# Side-chain requirements for a minibinder to a bacterial DUF1064 protein

This site on a bacterial DUF1064 domain-containing protein poses a mixed chemical problem. Tryptophans, leucines, a valine, a methionine and a proline offer nonpolar surface, but among them lie an arginine and exposed backbone groups that need polar partners. A binder has to cover the first kind of surface without stranding the second.

Target: MIALKPSMRMRALGRLKQGERNKTEIAYEDDVLKPAMQAGEVLWYAFEPWKIRIGKNCFYTPDYAVLSRNGQLECHEVKGHPRIFMDDAKVKVRAASAVMPFRFLVAFPIPKNEGGGWRTVEY

Starting minibinder (77 residues): MKILYAKKVGGIELAVKEDKDNFYLEMKKDGKTLRQSYDKAEVKNLKIKTLEDSLDILEESVKDNPKAFKELISALQ

Structure prediction before any mutation:
Amino acid sequence: MIALKPSMRMRALGRLKQGERNKTEIAYEDDVLKPAMQAGEVLWYAFEPWKIRIGKNCFYTPDYAVLSRNGQLECHEVKGHPRIFMDDAKVKVRAASAVMPFRFLVAFPIPKNEGGGWRTVEY
Amino acid sequence: MKILYAKKVGGIELAVKEDKDNFYLEMKKDGKTLRQSYDKAEVKNLKIKTLEDSLDILEESVKDNPKAFKELISALQ
Repeated sequence: MIALKPSMRMRALGRLKQGERNKTEIAYEDDVLKPAMQAGEVLWYAFEPWKIRIGKNCFYTPDYAVLSRNGQLECHEVKGHPRIFMDDAKVKVRAASAVMPFRFLVAFPIPKNEGGGWRTVEY
Repeated sequence: MKILYAKKVGGIELAVKEDKDNFYLEMKKDGKTLRQSYDKAEVKNLKIKTLEDSLDILEESVKDNPKAFKELISALQ
């Protein structure tokens, strides 16, 4: 899989960081979500569409909400590396999974020297 | 199908329902229903209170961004 170059796109647009999506999220949307929409496997998605309360004054906003063709509502979290996901973000995803009856997926890019593409893990 | 818990927020009807084999969480607007089904055998130990709490949290999310939920429901074919 060939990911777009989010850092170059970000510089060309000049405002990506202020516009909420990081380079990894742009790549996931371009490589996975948009093609799935075009194929009819995803009916709808939105970036950071809502907050989920997971504790007192503690909220989790998924990177994407995704409605799959079979009517399943999913929350997708996109991380550039599994180690970045290990601490705070993993705790929040697990807490959200415990209070919401949705599927919670975390997506990681596969390094190019390992074949590229995307790997997902369900929580 | 039995209604266990229901709320209405932003023109969206939220409900927890059950039948013999499943629990359901529903969002309904303008004749379209988004229904998430949970097989009782697969989700063992899922308590009805957990689904009621989920509906309360979902209501809060709808209040925060009703446009997103309206778009979600409208995406149903």

The binder's second helix lies along target R53, V99 and M100, its third helix meets target W44 and W50, and its strands reach target L73 and P101. All structures and binding effects described here are computed, not measured. Each step mutates the binder and is compared with the running best.

## 1. K29F

K29F is computed to be favorable and is carried forward. Neither lysine nor phenylalanine at this third-strand position keeps contact with the target, so the contacts do not explain the gain.

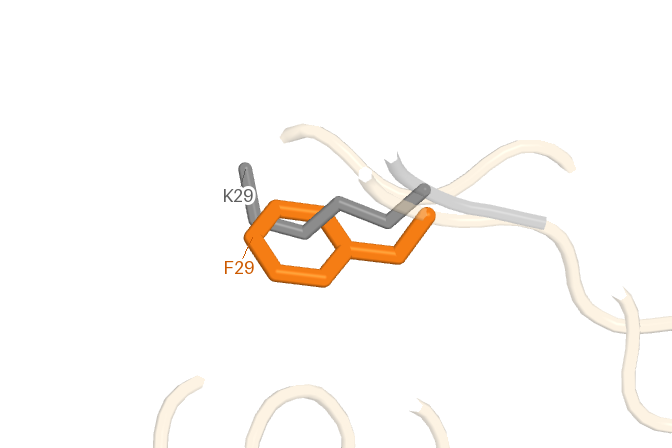
K29F, with no target residue close enough to draw; close-ups show the old side chain in gray, the new one in orange and target residues in blue. In every panel, a dashed line is a polar contact in that particular model; a bond that most other predictions lack is treated as absent in the text.

## 2. L72M

With L72M the modelled interface improves, and the mutation is kept. In the third helix, methionine meets the same target residues as leucine: W44, W50, L67 and L73. Its longer, unbranched chain may fit this nonpolar cluster more comfortably. Binder L34 also gains contact with target L67, and binder L51 with target P101.

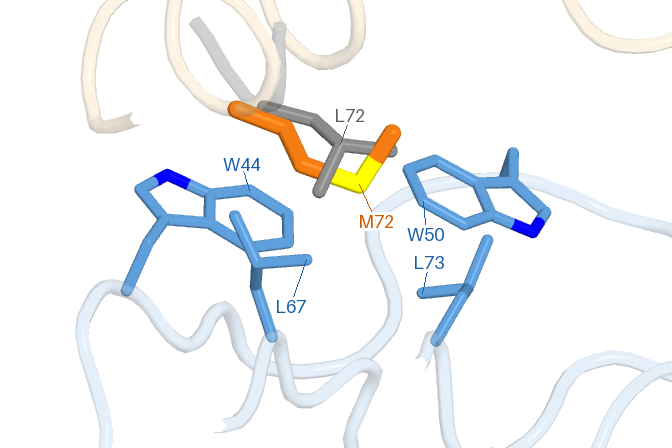
L72M with target W44, W50, L67 and L73.

## 3. V9A

V9A leaves predicted affinity about the same and is not adopted. Both side chains at this first-strand position stay clear of the target.

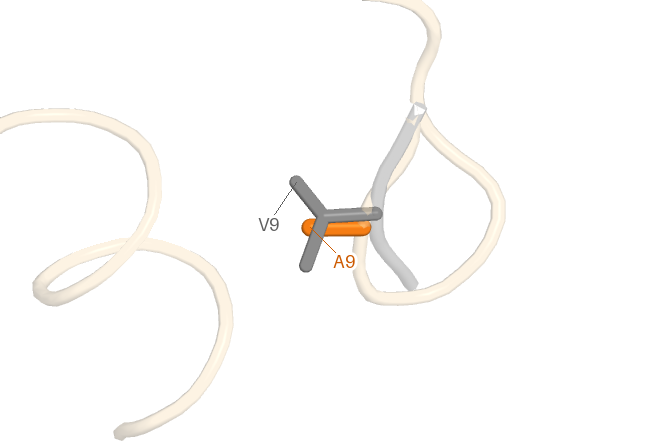
V9A, with no target residue near enough to show.

## 4. S61G

Predicted affinity falls with S61G, so serine stays. In the second helix, serine rests against target W50 and hydrogen-bonds to the backbone of target K51. Glycine does neither, which probably explains the decline, and it may also loosen the helix.

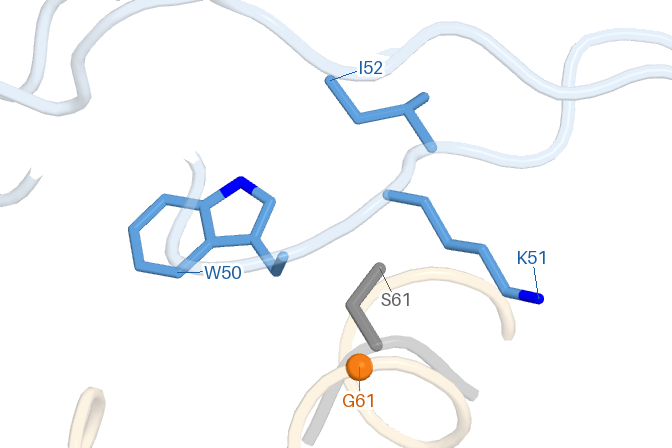
S61G beside target W50, K51 and I52.

## 5. L25E

The L25E variant is expected to be a weaker binder and is set aside. Leucine on the third strand touches target F102, whereas glutamate lies against target P101, probably a poor setting for a charge. Binder Q36 and Y38 lose their hydrogen bonds to the backbone of target L73 and P101, respectively.

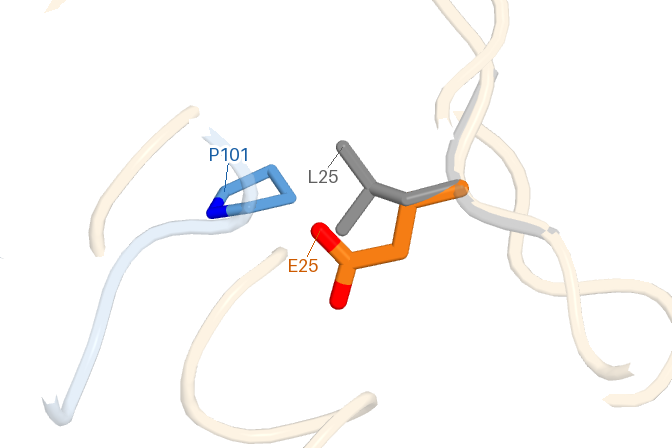
L25E near target P101, with the old binder laid onto the new pose.

## 6. L51G

L51G is predicted to diminish binding and is dropped. The second-helix leucine covers target P101, which glycine cannot reach. New contacts elsewhere, including binder M27 with target F102, do not compensate, suggesting that the proline is best met by a substantial nonpolar side chain.

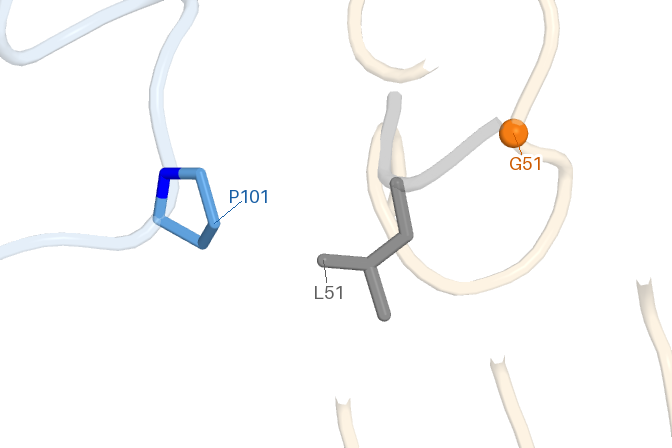
L51G next to target P101.

## 7. I3T, L51F and K67E

Together, I3T, L51F and K67E are predicted to boost binding, and all three join the running best. Binder F51 retains the leucine's contact with target P101, and aromatic rings often stack well on proline. Binder positions 3 and 67 are off the interface before and after. Binder K47 now reaches target S97 and A98, and binder L34 reaches target G71. No single mutation can be given the credit.

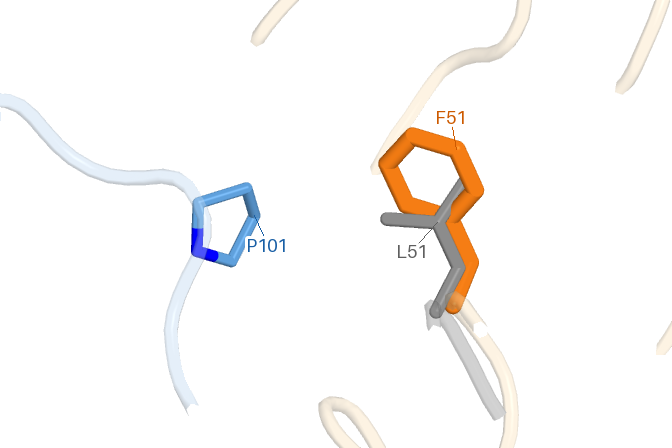
L51F next to target P101.

## 8. S37A

The modelled interface deteriorates with S37A, which is not kept. Neither residue at this fourth-strand position engages the target, so the effect is presumably indirect. Binder loop residues lose contacts: K47 with target S97 and A98, and I48 with target V99. Binder Q36 gains a hydrogen bond to target Q72.

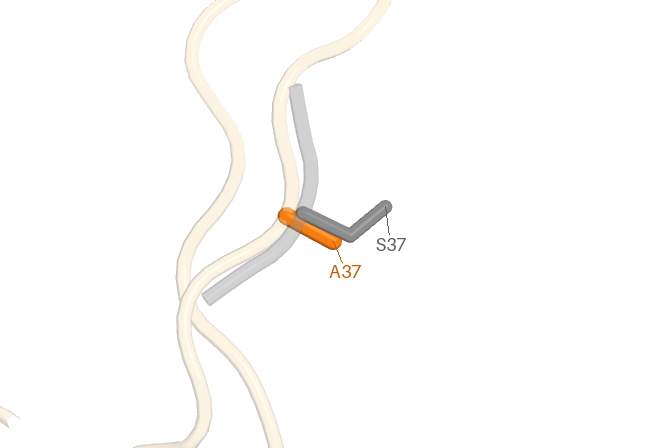
S37A, with no target residue within drawing range.

## 9. E42Q, D56N and N65Q

The combination of E42Q, D56N and N65Q is computed to be unfavorable and is discarded. Binder positions 42 and 56 lose negative charges but remain away from the target. In the binder's loop, N65 hydrogen-bonds to the backbone of target P49, while the longer glutamine leans on target W50 instead. That exchange may be costly, though this step cannot separate the mutations.

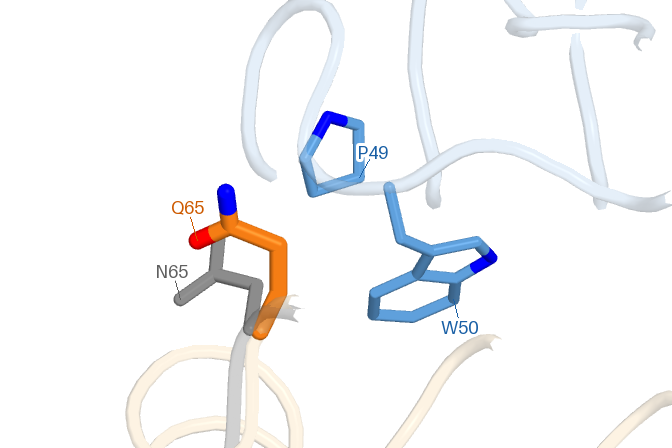
N65Q with target P49 and W50.

## 10. Y38F, I57K and N65Q

Predicted affinity falls sharply with Y38F, I57K and N65Q, and the running best stands. Without the tyrosine hydroxyl, binder F38 still touches target P101 but loses the hydrogen bond to its backbone. Lysine at binder position 57 keeps the isoleucine's contacts with target R53 and V99 but trades M100 for I54. Binder Q65 again lacks the bond to target P49. Any of these changes could contribute.

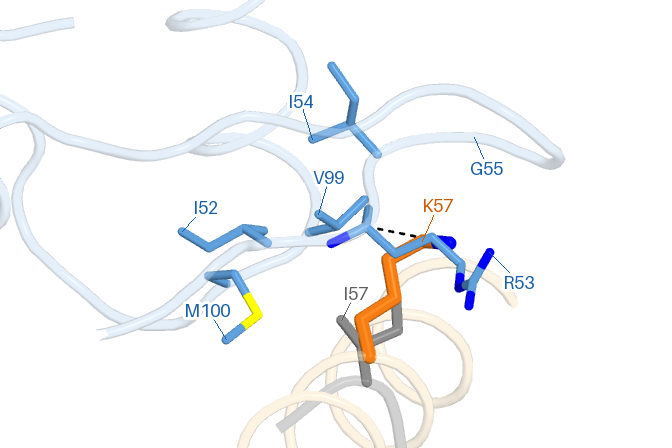
I57K among target I52, R53, I54, G55, V99 and M100.

## 11. Y38F, E42Q and S54A

A design with Y38F, E42Q and S54A is expected to be a weaker binder and is not retained. Binder S54, in the second helix, hydrogen-bonds to the backbone of target V99; alanine only grazes target V99, M100 and P101. Y38F again removes the bond to target P101, while binder position 42 makes no contact. The missing hydroxyls are a plausible joint cause.

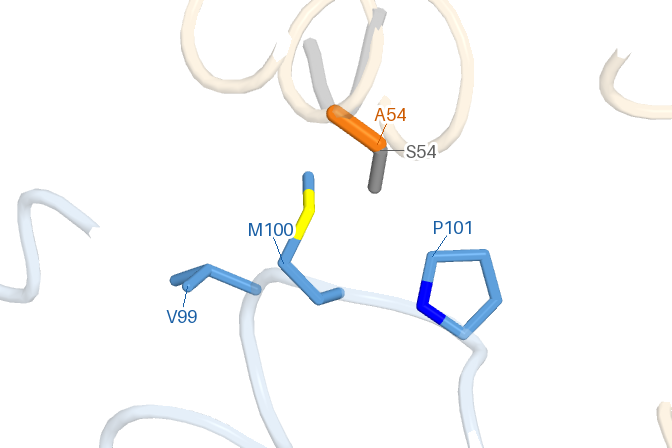
S54A beside target V99, M100 and P101.

## 12. Y38F, I57S and M72L

With Y38F, I57S and M72L the modelled interface deteriorates markedly, and none is kept. Binder S57 hydrogen-bonds to the backbone of target R53 but gives up the isoleucine's nonpolar contacts with target R53, V99 and M100. Binder F38 lacks its bond to target P101. M72L undoes step 2, keeping the same partners, while binder L34 loses target L67 and G71. The cost cannot be divided among the mutations.

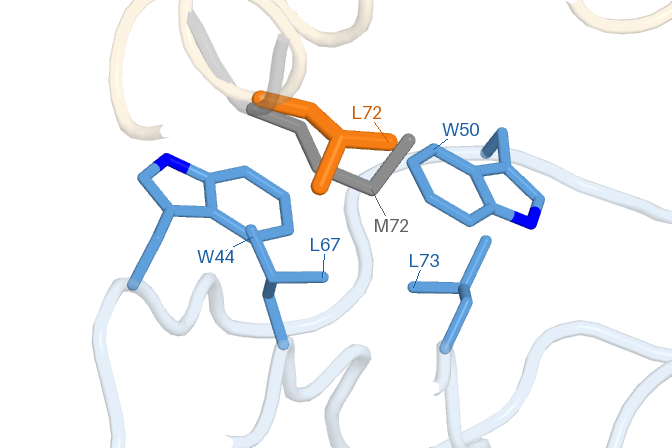
M72L with target W44, W50, L67 and L73.

## 13. V43L

V43L is computed to be strongly unfavorable, so valine remains. Neither side chain in this first-helix position contacts the target. Binder K47 loses target S97, and binder I48 loses target M100 and P101. The larger leucine may displace their loop, but the contacts do not account for the size of the effect.

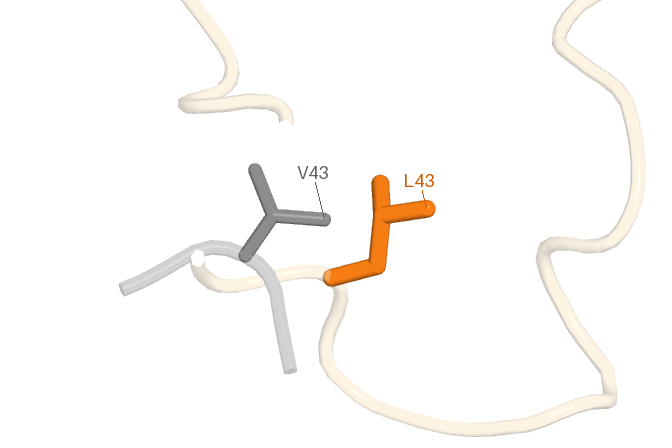
V43L, with no target residue close enough to appear.

## 14. N65Q

On its own, N65Q is predicted to diminish binding and is left out. Glutamine again swaps the hydrogen bond to the backbone of target P49 for contact with target W50, which binder S61 no longer touches. The extra methylene seems to carry the amide past its partner.

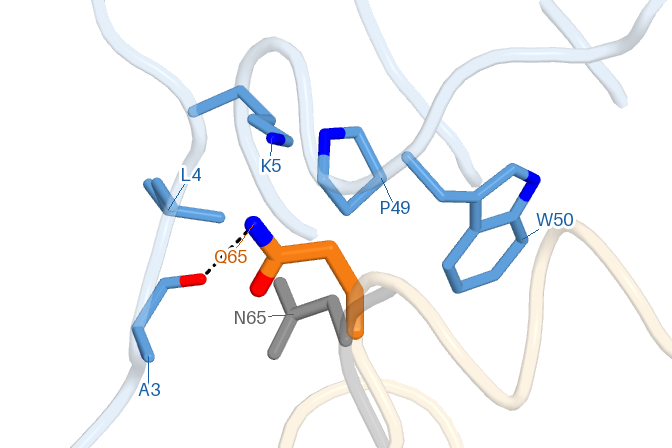
N65Q with target A3, L4, K5, P49 and W50.

## 15. K47E

K47E lowers predicted affinity and is not adopted. The loop lysine lies against target S97 and A98, whereas glutamate makes no lasting contact, and binder I48 loses target V99, M100 and P101. These target residues lie around the end of a helix, where exposed carbonyls may suit a positive charge better than a negative one.

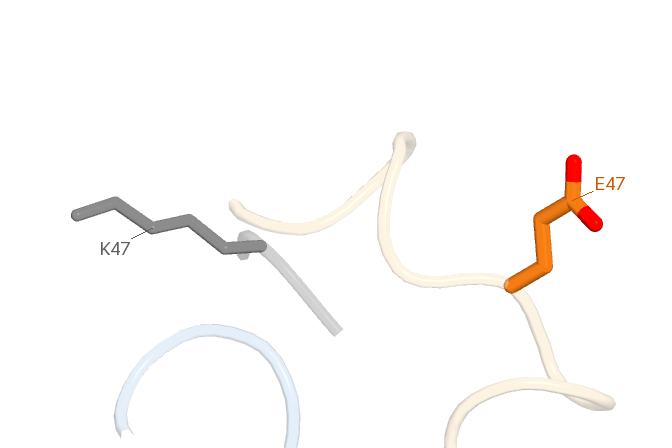
K47E, with the old binder laid onto the new pose and no target residue near enough to draw.

## 16. I57K

I57K alone is expected to give a much weaker binder, and isoleucine stays. Lysine still touches target R53 and V99 but loses M100, while binder K47 loses target S97 and A98. The likely cost is reduced nonpolar coverage, shared with I57S, compounded here by a positive charge beside arginine. This mutation could by itself explain the large decline in step 10.

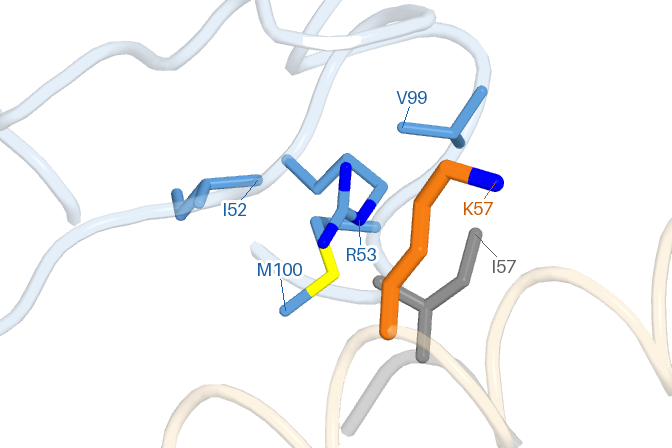
I57K among target I52, R53, V99 and M100.

## The resulting design

The overall best comes from step 7 and carries I3T, K29F, L51F, K67E and L72M. It is expected to be a much stronger binder than the starting design, and its interface is predicted with confidence.

Final sequence: MKTLYAKKVGGIELAVKEDKDNFYLEMKFDGKTLRQSYDKAEVKNLKIKTFEDSLDILEESVKDNPEAFKEMISALQ

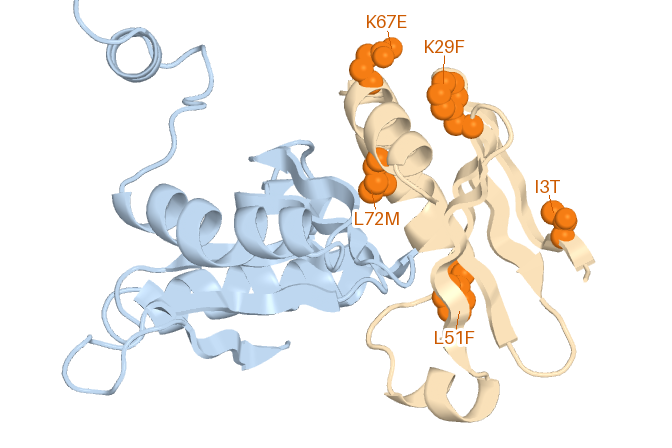
The whole final complex, with the target in pale blue, the binder in pale orange and side chains that differ from the start as orange spheres.

## What this target wants from a binder

The predictions favor nonpolar coverage of two areas. Around target V99 to F102, this means isoleucine at binder position 57, leucine at 25 and a bulky hydrophobe at 51, supported by binder I48. At target W44, W50, L67 and L73, they favor methionine over leucine at binder position 72.

They also favor polar side chains that reach the target's backbone: binder S61 to target K51, and binder N65 to target P49. Binder Y38 and S54 play similar roles, though both were changed only in combinations. Binder K47 is preferred to glutamate beside target S97 and A98. The salt bridge from binder E60 to target R53 is present in both the starting and final designs but is untested.

The predictions argue against lysine at binder position 57, glutamate at 25 or 47, glycine at 51 or 61, and glutamine at 65. They also favor keeping binder S37 and V43, since even conservative mutations away from the target can disturb the modelled contacts of the loop bearing binder K47 and I48.